Designing a minibinder against ureidoglycolate hydrolase

The target is ureidoglycolate hydrolase from an unclassified Polynucleobacter: MIESQIKARSITRDDFSPFGELLMCEGAVTYACNQGRATRYHDLLKNIDVSEGVGRVGLSIYKSTPSSIPFKIEAMERHPLGTQAFIPMTMDPESRYLVAVAPAGEFDKNKILAFIVNGQIGVNYKKGVWHLPIVALDTDMDFLAVDRIGVGINCDETCFFPGELIIK

The starting design is a minibinder of 80 residues: MTLLERLKKAREKEFTQEELAEFNKSLLEQGKIDLLIRSDDPMKIHELYIKDLETGEEYFVELAESIPGIMSVYSLRKIK

A model of the two together, with the target as the first chain:
């Protein structure tokens, strides 16, 4: 079995845009509000969609223990009936987590992109985009998840032989 | 043991969620299998699509919760 290695890189909106959106303050339109006590970073995620098949928004917390690079991918998943956002709850600039994605449709392991993401940035995956389940790096991280609650099969998981796919 | 023989043995068993995860992992340890799992929320139904990469044969396994916390195989069939 030949081992495939995927280099992780810093996340950018441009690189991520085929797969989803970033909850990221850089580049956002801002407003001063509350008589100067707050700054609103406006409209960062535009495409939360959980409505298919009488769905509703669910808010959940993922409490993740850390893993390390090199990371052996065991599975990637997709949610065909809704978008899925993960928002780090600590907003700690010293924390990092690992994101990997592949285009929607039939899974193609040759099209995986991987990113190391600062803990002040969240992600919102488009419907049906293949993604790595949440992986904290270095330290425990809690994530707010915003996704669909509703009837129907909404979790597809493609699984891999241990060591087949590695993010470094 | 062949993939089909392993799947036939699984048909005779009941699984906790942890045991099913270990069974799926054990299928992958041979290095010659694609495994796709489809499930509902709250994960009472699991569908396994298993492709033997050497032969091109494909199998479908349907498991569902038979009693709380225990998954049983309801269907095993060759689909290619």
């Amino acid at each position: 079995m030949i081992e495939s290695q995927i280099k992780a890189r810093s996340i950018t909106r441009d690189d991520f845009s085929p797969f989803g959106e970033l909850l990221m303050c850089e580049g956002a339109v801002t407003y001063a509000c509350n008589q100067g006590r707050a700054t609103r970073y406006h409209d960062l995620l535009k495409n939360i969609d959980v409505s298919e098949g009488v769905g509703r928004v669910g808010l959940s917390i993922y409490k993740s223990t850390p893993s390390s690079i090199p990371f052996k991918i065991e599975a990637m998943e997709r949610h065909p009936l809704g978008t899925q956002a993960f928002i780090p709850m600590t907003m700690d600039p010293e924390s990092r987590y690992l994101v990997a994605v592949a285009p929607a449709g039939e899974f193609d392991k040759n099209k995986i992109l991987a990113f190391i993401v600062n803990g002040q940035i969240g992600v919102n995956y488009k419907k049906g985009v293949w993604h790595l389940p949440i992986v904290a790096l270095d330290t425990d991280m809690d994530f707010l998840a915003v996704d669909r609650i509703g009837v129907g099969i909404n979790c597809d998981e493609t699984c891999f032989f241990p060591g087949e796919l590695i993010i470094k | 043991m062949t993939l089909l023989e392993r799947l036939k043995k699984a048909r005779e068993k009941e699984f906790t969620q942890e045991e099913l995860a270990e069974f799926n992992k054990s299928l992958l340890e041979q290095g010659k299998i694609d495994l796709l799992i489809r499930s509902d929320d709250p994960m009472k139904i699991h569908e396994l699509y298993i492709k033997d990469l050497e032969t091109g044969e494909e199998y479908f396994v349907e498991l569902a919760e038979s009693i709380p916390g225990i998954m049983s195989v309801y269907s095993l069939r060759k689909i290619k």

The binder's first strand lies along the target's strand from Asn154 to Cys159, joined by backbone hydrogen bonds from binder Leu35, Ile37 and Ser39. Target Ile153 flanks one end of this site, and Phe160 and Phe161 the other. All structures and outcomes here are computed, with each effect inferred by comparing predicted interfaces, and nothing is measured. Every edit is to the binder, and each mutant is compared with the working design, the best so far.

1. What happens with L28Y, L35I, L36Y and I37V? Leu28, in the second helix, rests against target Cys159, Phe160 and Phe161. In the first strand, Leu35 and Ile37 both touch Cys159, while Leu36 skims the target. Result: The mutant is expected to be a much weaker binder and cannot be placed reliably. Reshaping so many neighbors may spoil the fit around Cys159.

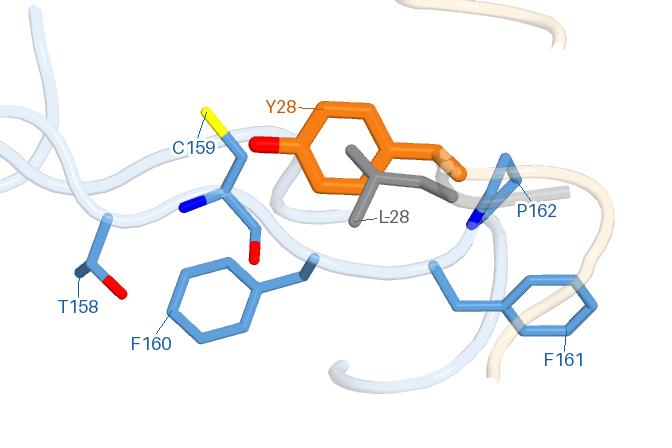
L28Y overlaid on the earlier pose near target Cys159, Phe160 and Phe161, with the old side chain gray, the new one orange and target residues blue. In every panel, a dashed line is a polar contact in that particular model; some don't hold up in repeat predictions, and the text doesn't count them.

2. How do L28R and L36W fare? Leu28 meets the target's nonpolar patch, and Leu36 lightly brushes target Trp130 and Asp156 through Thr158. Result: The pair is predicted to be severely damaging, leaving no dependable binding arrangement. A charge beside phenylalanines could be costly, as could tryptophan's bulk.

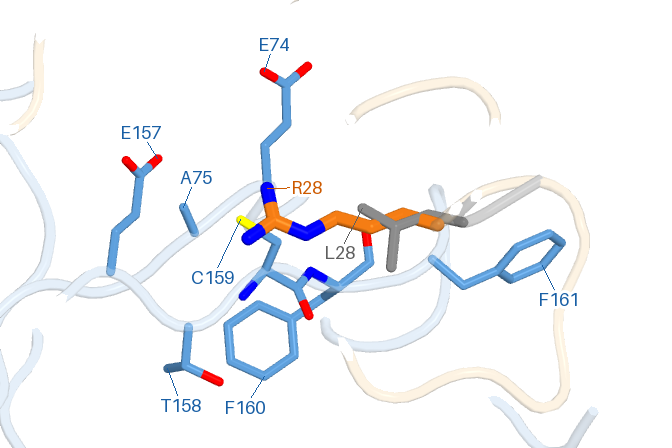
L28R overlaid on the earlier pose near target Cys159, Phe160 and Phe161.

3. What about L28V with R38W? Leu28 sits by target Cys159, while Arg38, in the first strand, lies against target Ile153 and forms a salt bridge with Asp156. Result: A far weaker binder is expected, and its position is uncertain. Tryptophan cannot supply that salt bridge, a plausible cause, though the shorter valine may contribute.

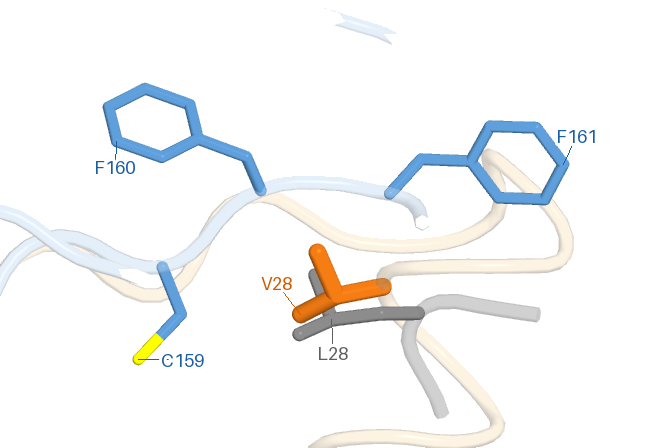
L28V overlaid on the earlier pose beside target Cys159, Phe160 and Phe161.

4. What follows from E29D, Q30S, D40S and E47N? In the second helix, Glu29 has no lasting target contact and Gln30 grazes target Phe161. Asp40 ends the first strand against target Ile153, which Glu47, in the second strand, only brushes. Result: The set is predicted to be highly damaging, with no convincing complex. Asp40 has the firmest contact to lose, but its effect cannot be separated from the others.

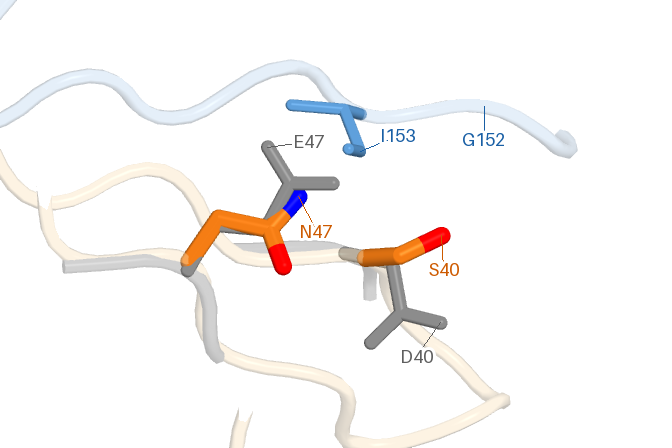
D40S and E47N overlaid on the earlier pose near target Gly152 and Ile153.

5. Where do E29L and L35W lead? Glu29 stays clear of the target, while Leu35 meets target Cys159 through both packing and a backbone hydrogen bond. Result: This mutant is expected to be a much weaker binder, with no settled placement. Tryptophan retains the backbone groups, but its rings may fit poorly where the strands meet.

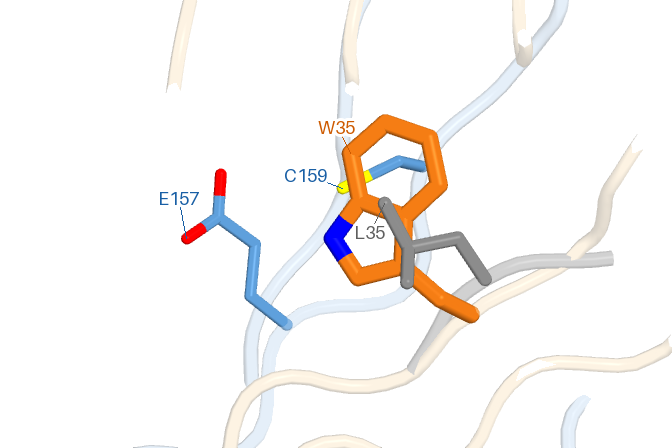
L35W overlaid on the earlier pose near target Glu157 and Cys159.

6. What do E29K and G31F do? Glu29 holds no target contact, and Gly31, in the loop before the first strand, grazes target Met1 and Phe161. Result: The pair is predicted to be advantageous, and the mutant becomes the working design. Lys29 now leans against target Phe161, while Phe31 finds no regular partner. Lysine's hydrocarbon stem may suit the aromatic ring, though either edit could account for the gain.

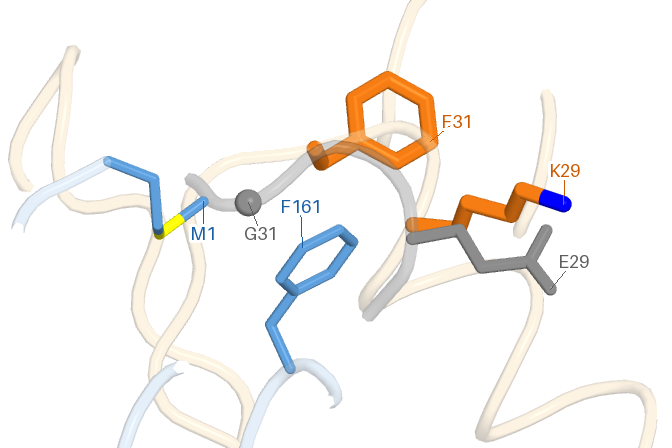
E29K and G31F with target Met1 and Phe161.

7. What comes of L35Y, R38L, D40E and P42F? Leu35 touches target Cys159, Arg38 pairs with target Asp156, and Asp40 adjoins target Ile153. Pro42, in the following loop, does not engage the target. Result: The prediction is a far weaker binder that cannot be positioned with confidence. Losing the salt bridge while enlarging side chains at both ends of the strand offers several possible causes.

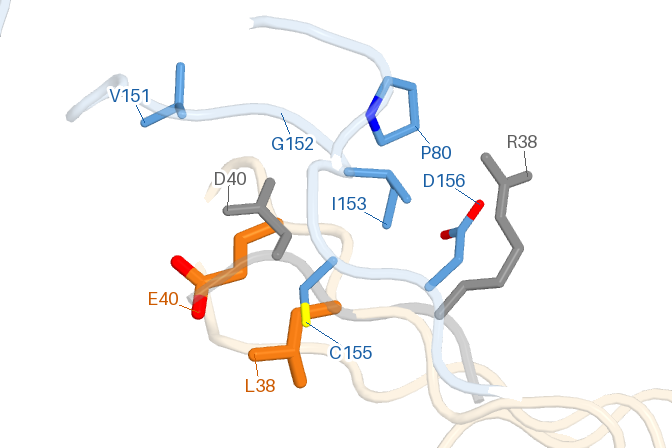
R38L and D40E overlaid on the earlier pose near target Ile153 and Asp156.

8. How about K25R, K32Q, L36I and D40N? Lys25, in the second helix, grazes target Glu74, and loop residue Lys32 has no persistent contact. Leu36 skims the target strand, and Asp40 meets target Ile153. Result: Conservative as they look, these edits are predicted to be very damaging. Arg25 and Gln32 make no stable contact, Ile36 brushes target Glu157 and Thr158, and Asn40 only grazes target Gly152 through Asn154. Binder Lys29 also leaves target Phe161, suggesting that both ends of the interface loosen.

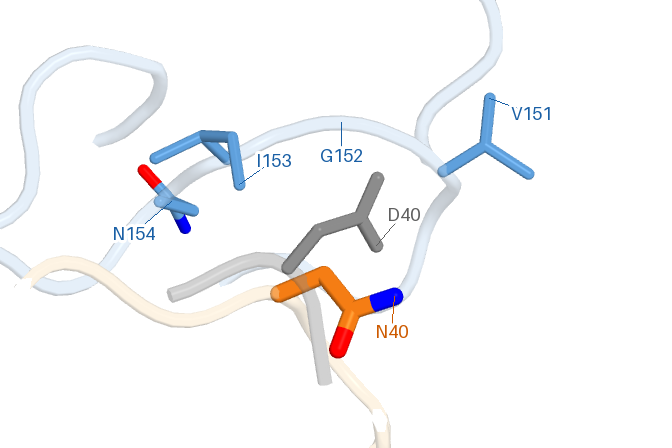
D40N with target Gly152, Ile153 and Asn154.

9. What is the effect of L35A and P42D? Leu35 lies against target Cys159, and Pro42 has no regular target partner. Result: A much weaker binder is expected, without a trustworthy placement. Since larger, smaller and differently branched replacements all appear in poor mutants, leucine's particular shape may matter at position 35, although it is never changed alone.

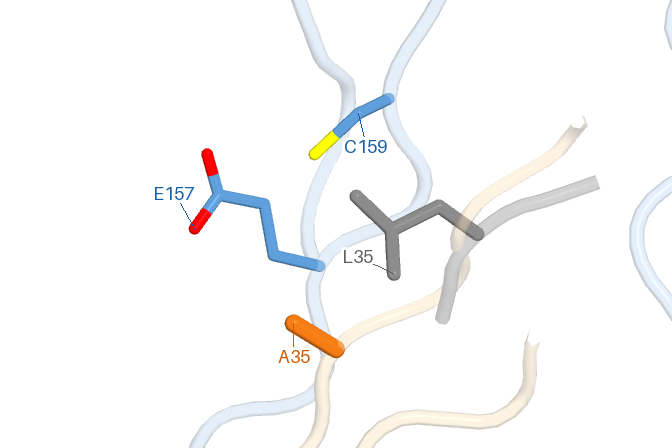
L35A overlaid on the earlier pose near target Glu157 and Cys159.

10. And L28V together with K29M? In the working design's second helix, Leu28 touches target Cys159 and Lys29 touches target Phe161. Result: The pair is predicted to be tolerated, with essentially no change, and is not carried forward. Val28 reaches target Cys159 and Phe160, and Met29 keeps the Phe161 contact. Binder Leu35 gives up Cys159 and hydrogen-bonds to target Thr158, while binder Ile37 gains packing against target Glu157. Nonpolar contact seems to suffice here, which casts more suspicion on R38W in mutant 3, although the backgrounds differ.

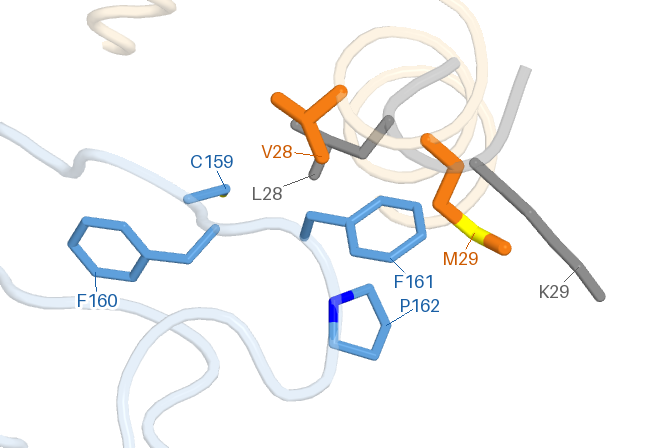
L28V and K29M with target Cys159, Phe160 and Phe161.

11. What do we get from L36Q and D40Y? Leu36 makes only glancing contact with the target strand, and Asp40 rests on target Ile153. Result: This combination is predicted to be strongly damaging. Gln36 brushes target Glu157 and Thr158, and Tyr40 still meets Ile153. Binder Arg38 loses its packing against target Asp156 and approaches the similarly charged target Arg78, while binder Leu28 replaces Lys29 against target Phe161. Touching Ile153 is apparently not enough when the surrounding fit shifts.

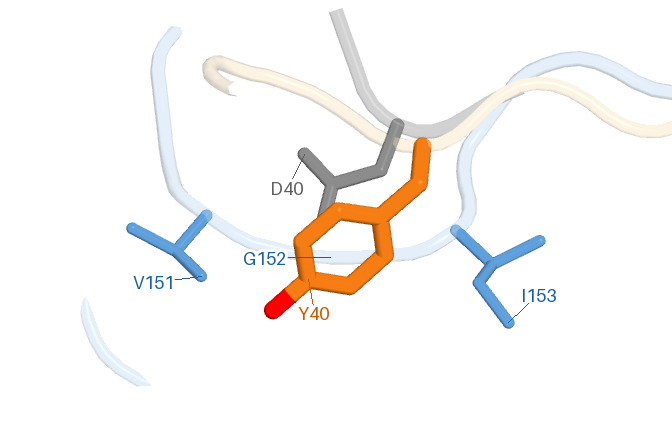
D40Y with target Val151, Gly152 and Ile153.

12. How does the design respond to R38S and D40E? Both old residues touch target Ile153, and Arg38 also pairs with target Asp156. Result: The mutant is expected to be a far weaker binder, and no reliable complex emerges. Serine lacks arginine's reach and charge, while glutamate preserves aspartate's charge but may hold it too far out.

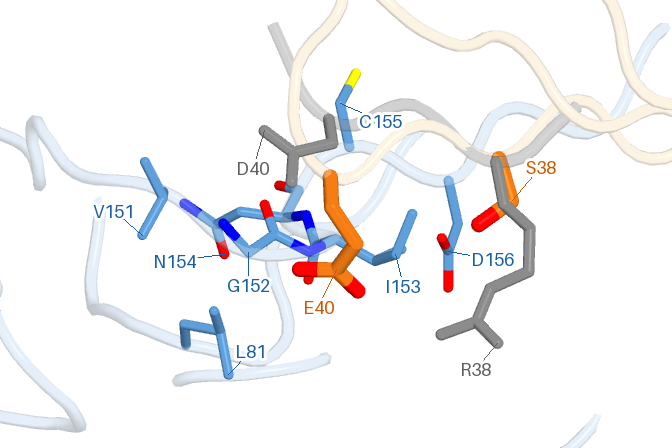
R38S and D40E overlaid on the earlier pose near target Ile153 and Asp156.

13. What of D40P and E57N? Asp40 borders target Ile153, whereas Glu57, in the third strand, stands apart from the target. Result: These edits are predicted to be severely damaging, and the binder's placement is doubtful. D40P is the likelier cause, since it removes the aspartate and constrains the backbone right beside the paired strands.

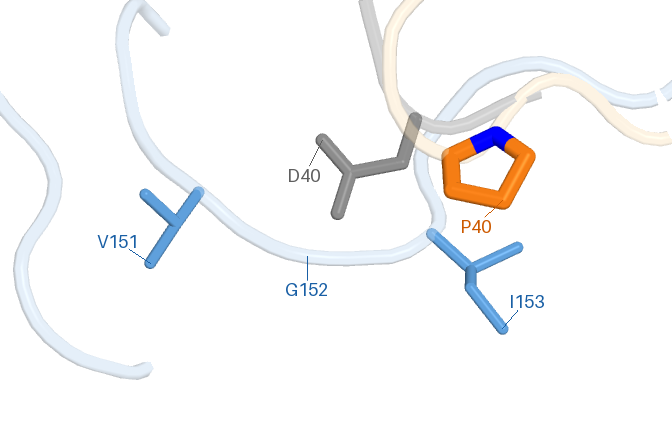
D40P with target Val151, Gly152 and Ile153.

14. What happens with K32R, P42E, M43K and A64K? Lys32, Pro42 and Met43 sit in loops and Ala64 in the third strand, none in sustained contact with the target. Result: The mutant is expected to be a stronger binder and becomes the working design. Glu42 settles against target Gly150 and Val151, Lys43 joins it at Val151, Arg32 grazes target Met1, and Lys64 stays clear. Wider coverage of the target loop may outweigh two other changes: binder Lys29 leaves target Phe161, and binder Arg38 nears the positive target Arg78. No single edit can be credited.

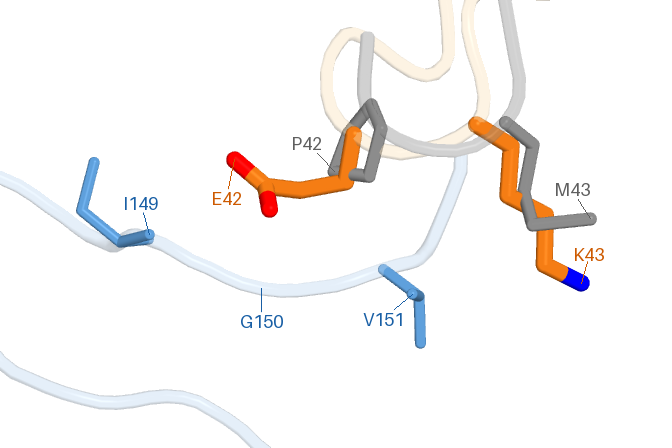
P42E and M43K with target Ile149, Gly150 and Val151.

15. Where do K29Y, F31W, R38P and K43M take us? Lys29 and Phe31 currently lack lasting target contacts. Arg38 meets target Ile153 and Asp156, close to Arg78, and Lys43 touches target Val151. Result: A much weaker binder is expected, with no clear position on the target. Proline removes both the salt bridge and a backbone NH within the strand, making R38P a likely contributor.

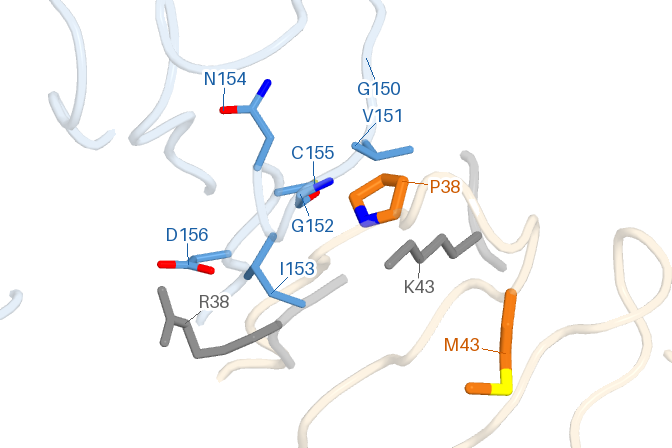
R38P and K43M overlaid on the earlier pose near target Val151, Ile153 and Asp156.

16. What do F60K and L63M change? Phe60 and Leu63 lie in the third strand, and neither engages the target. Result: The pair is predicted to be tolerated, about level with the working design, which stays unchanged. Neither new side chain makes a consistent target contact, which probably explains the indifference.

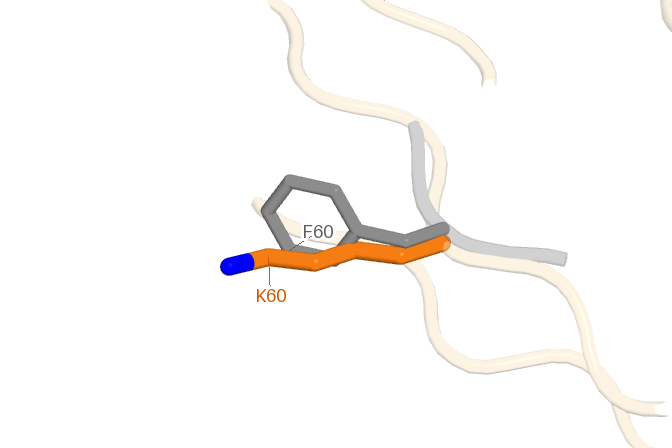
F60K, with no target residue close enough to be drawn.

The best design overall is mutant 14, carrying E29K, G31F, K32R, P42E, M43K and A64K: MTLLERLKKAREKEFTQEELAEFNKSLLKQFRIDLLIRSDDEKKIHELYIKDLETGEEYFVELKESIPGIMSVYSLRKIK

It is expected to be a far stronger binder than the starting design, and its interface is predicted with confidence.

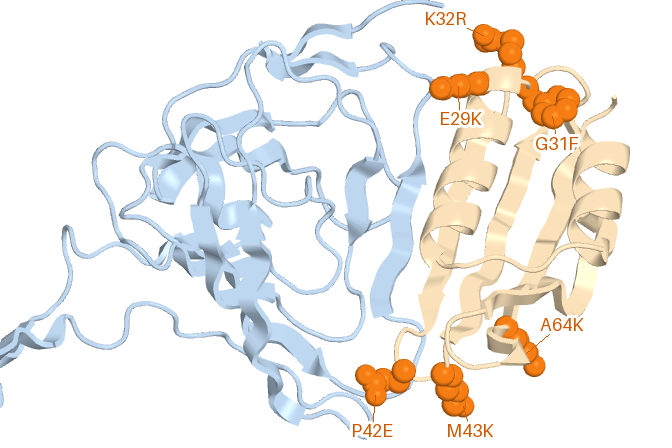
The final complex, with the target pale blue, the binder pale orange and side chains that differ from the start as orange spheres.

What does this target want from a binder? The predictions favor a strand whose backbone pairs with target Cys159 at binder position 35, Glu157 at 37, and Asn154 and Cys155 at 39. They favor leucine at 35 against Cys159, and arginine at 38 to reach Asp156. They also favor aspartate at 40, which in the final model nestles against target Val151 through Ile153 and hydrogen-bonds to the Gly152 backbone. Every mutant replacing one of these three side chains is predicted to be much weaker, though always with other edits present.

Around that core, the predictions favor a modest nonpolar side chain at binder position 28, and long side chains at 42 and 43, here glutamate and lysine, lying against target Val151. They argue against proline in the pairing strand, aromatic bulk at 35 or 36, and even conservative replacements for binder Asp40. The predicted gains come from the flanking helix and loops, with the central strand left intact.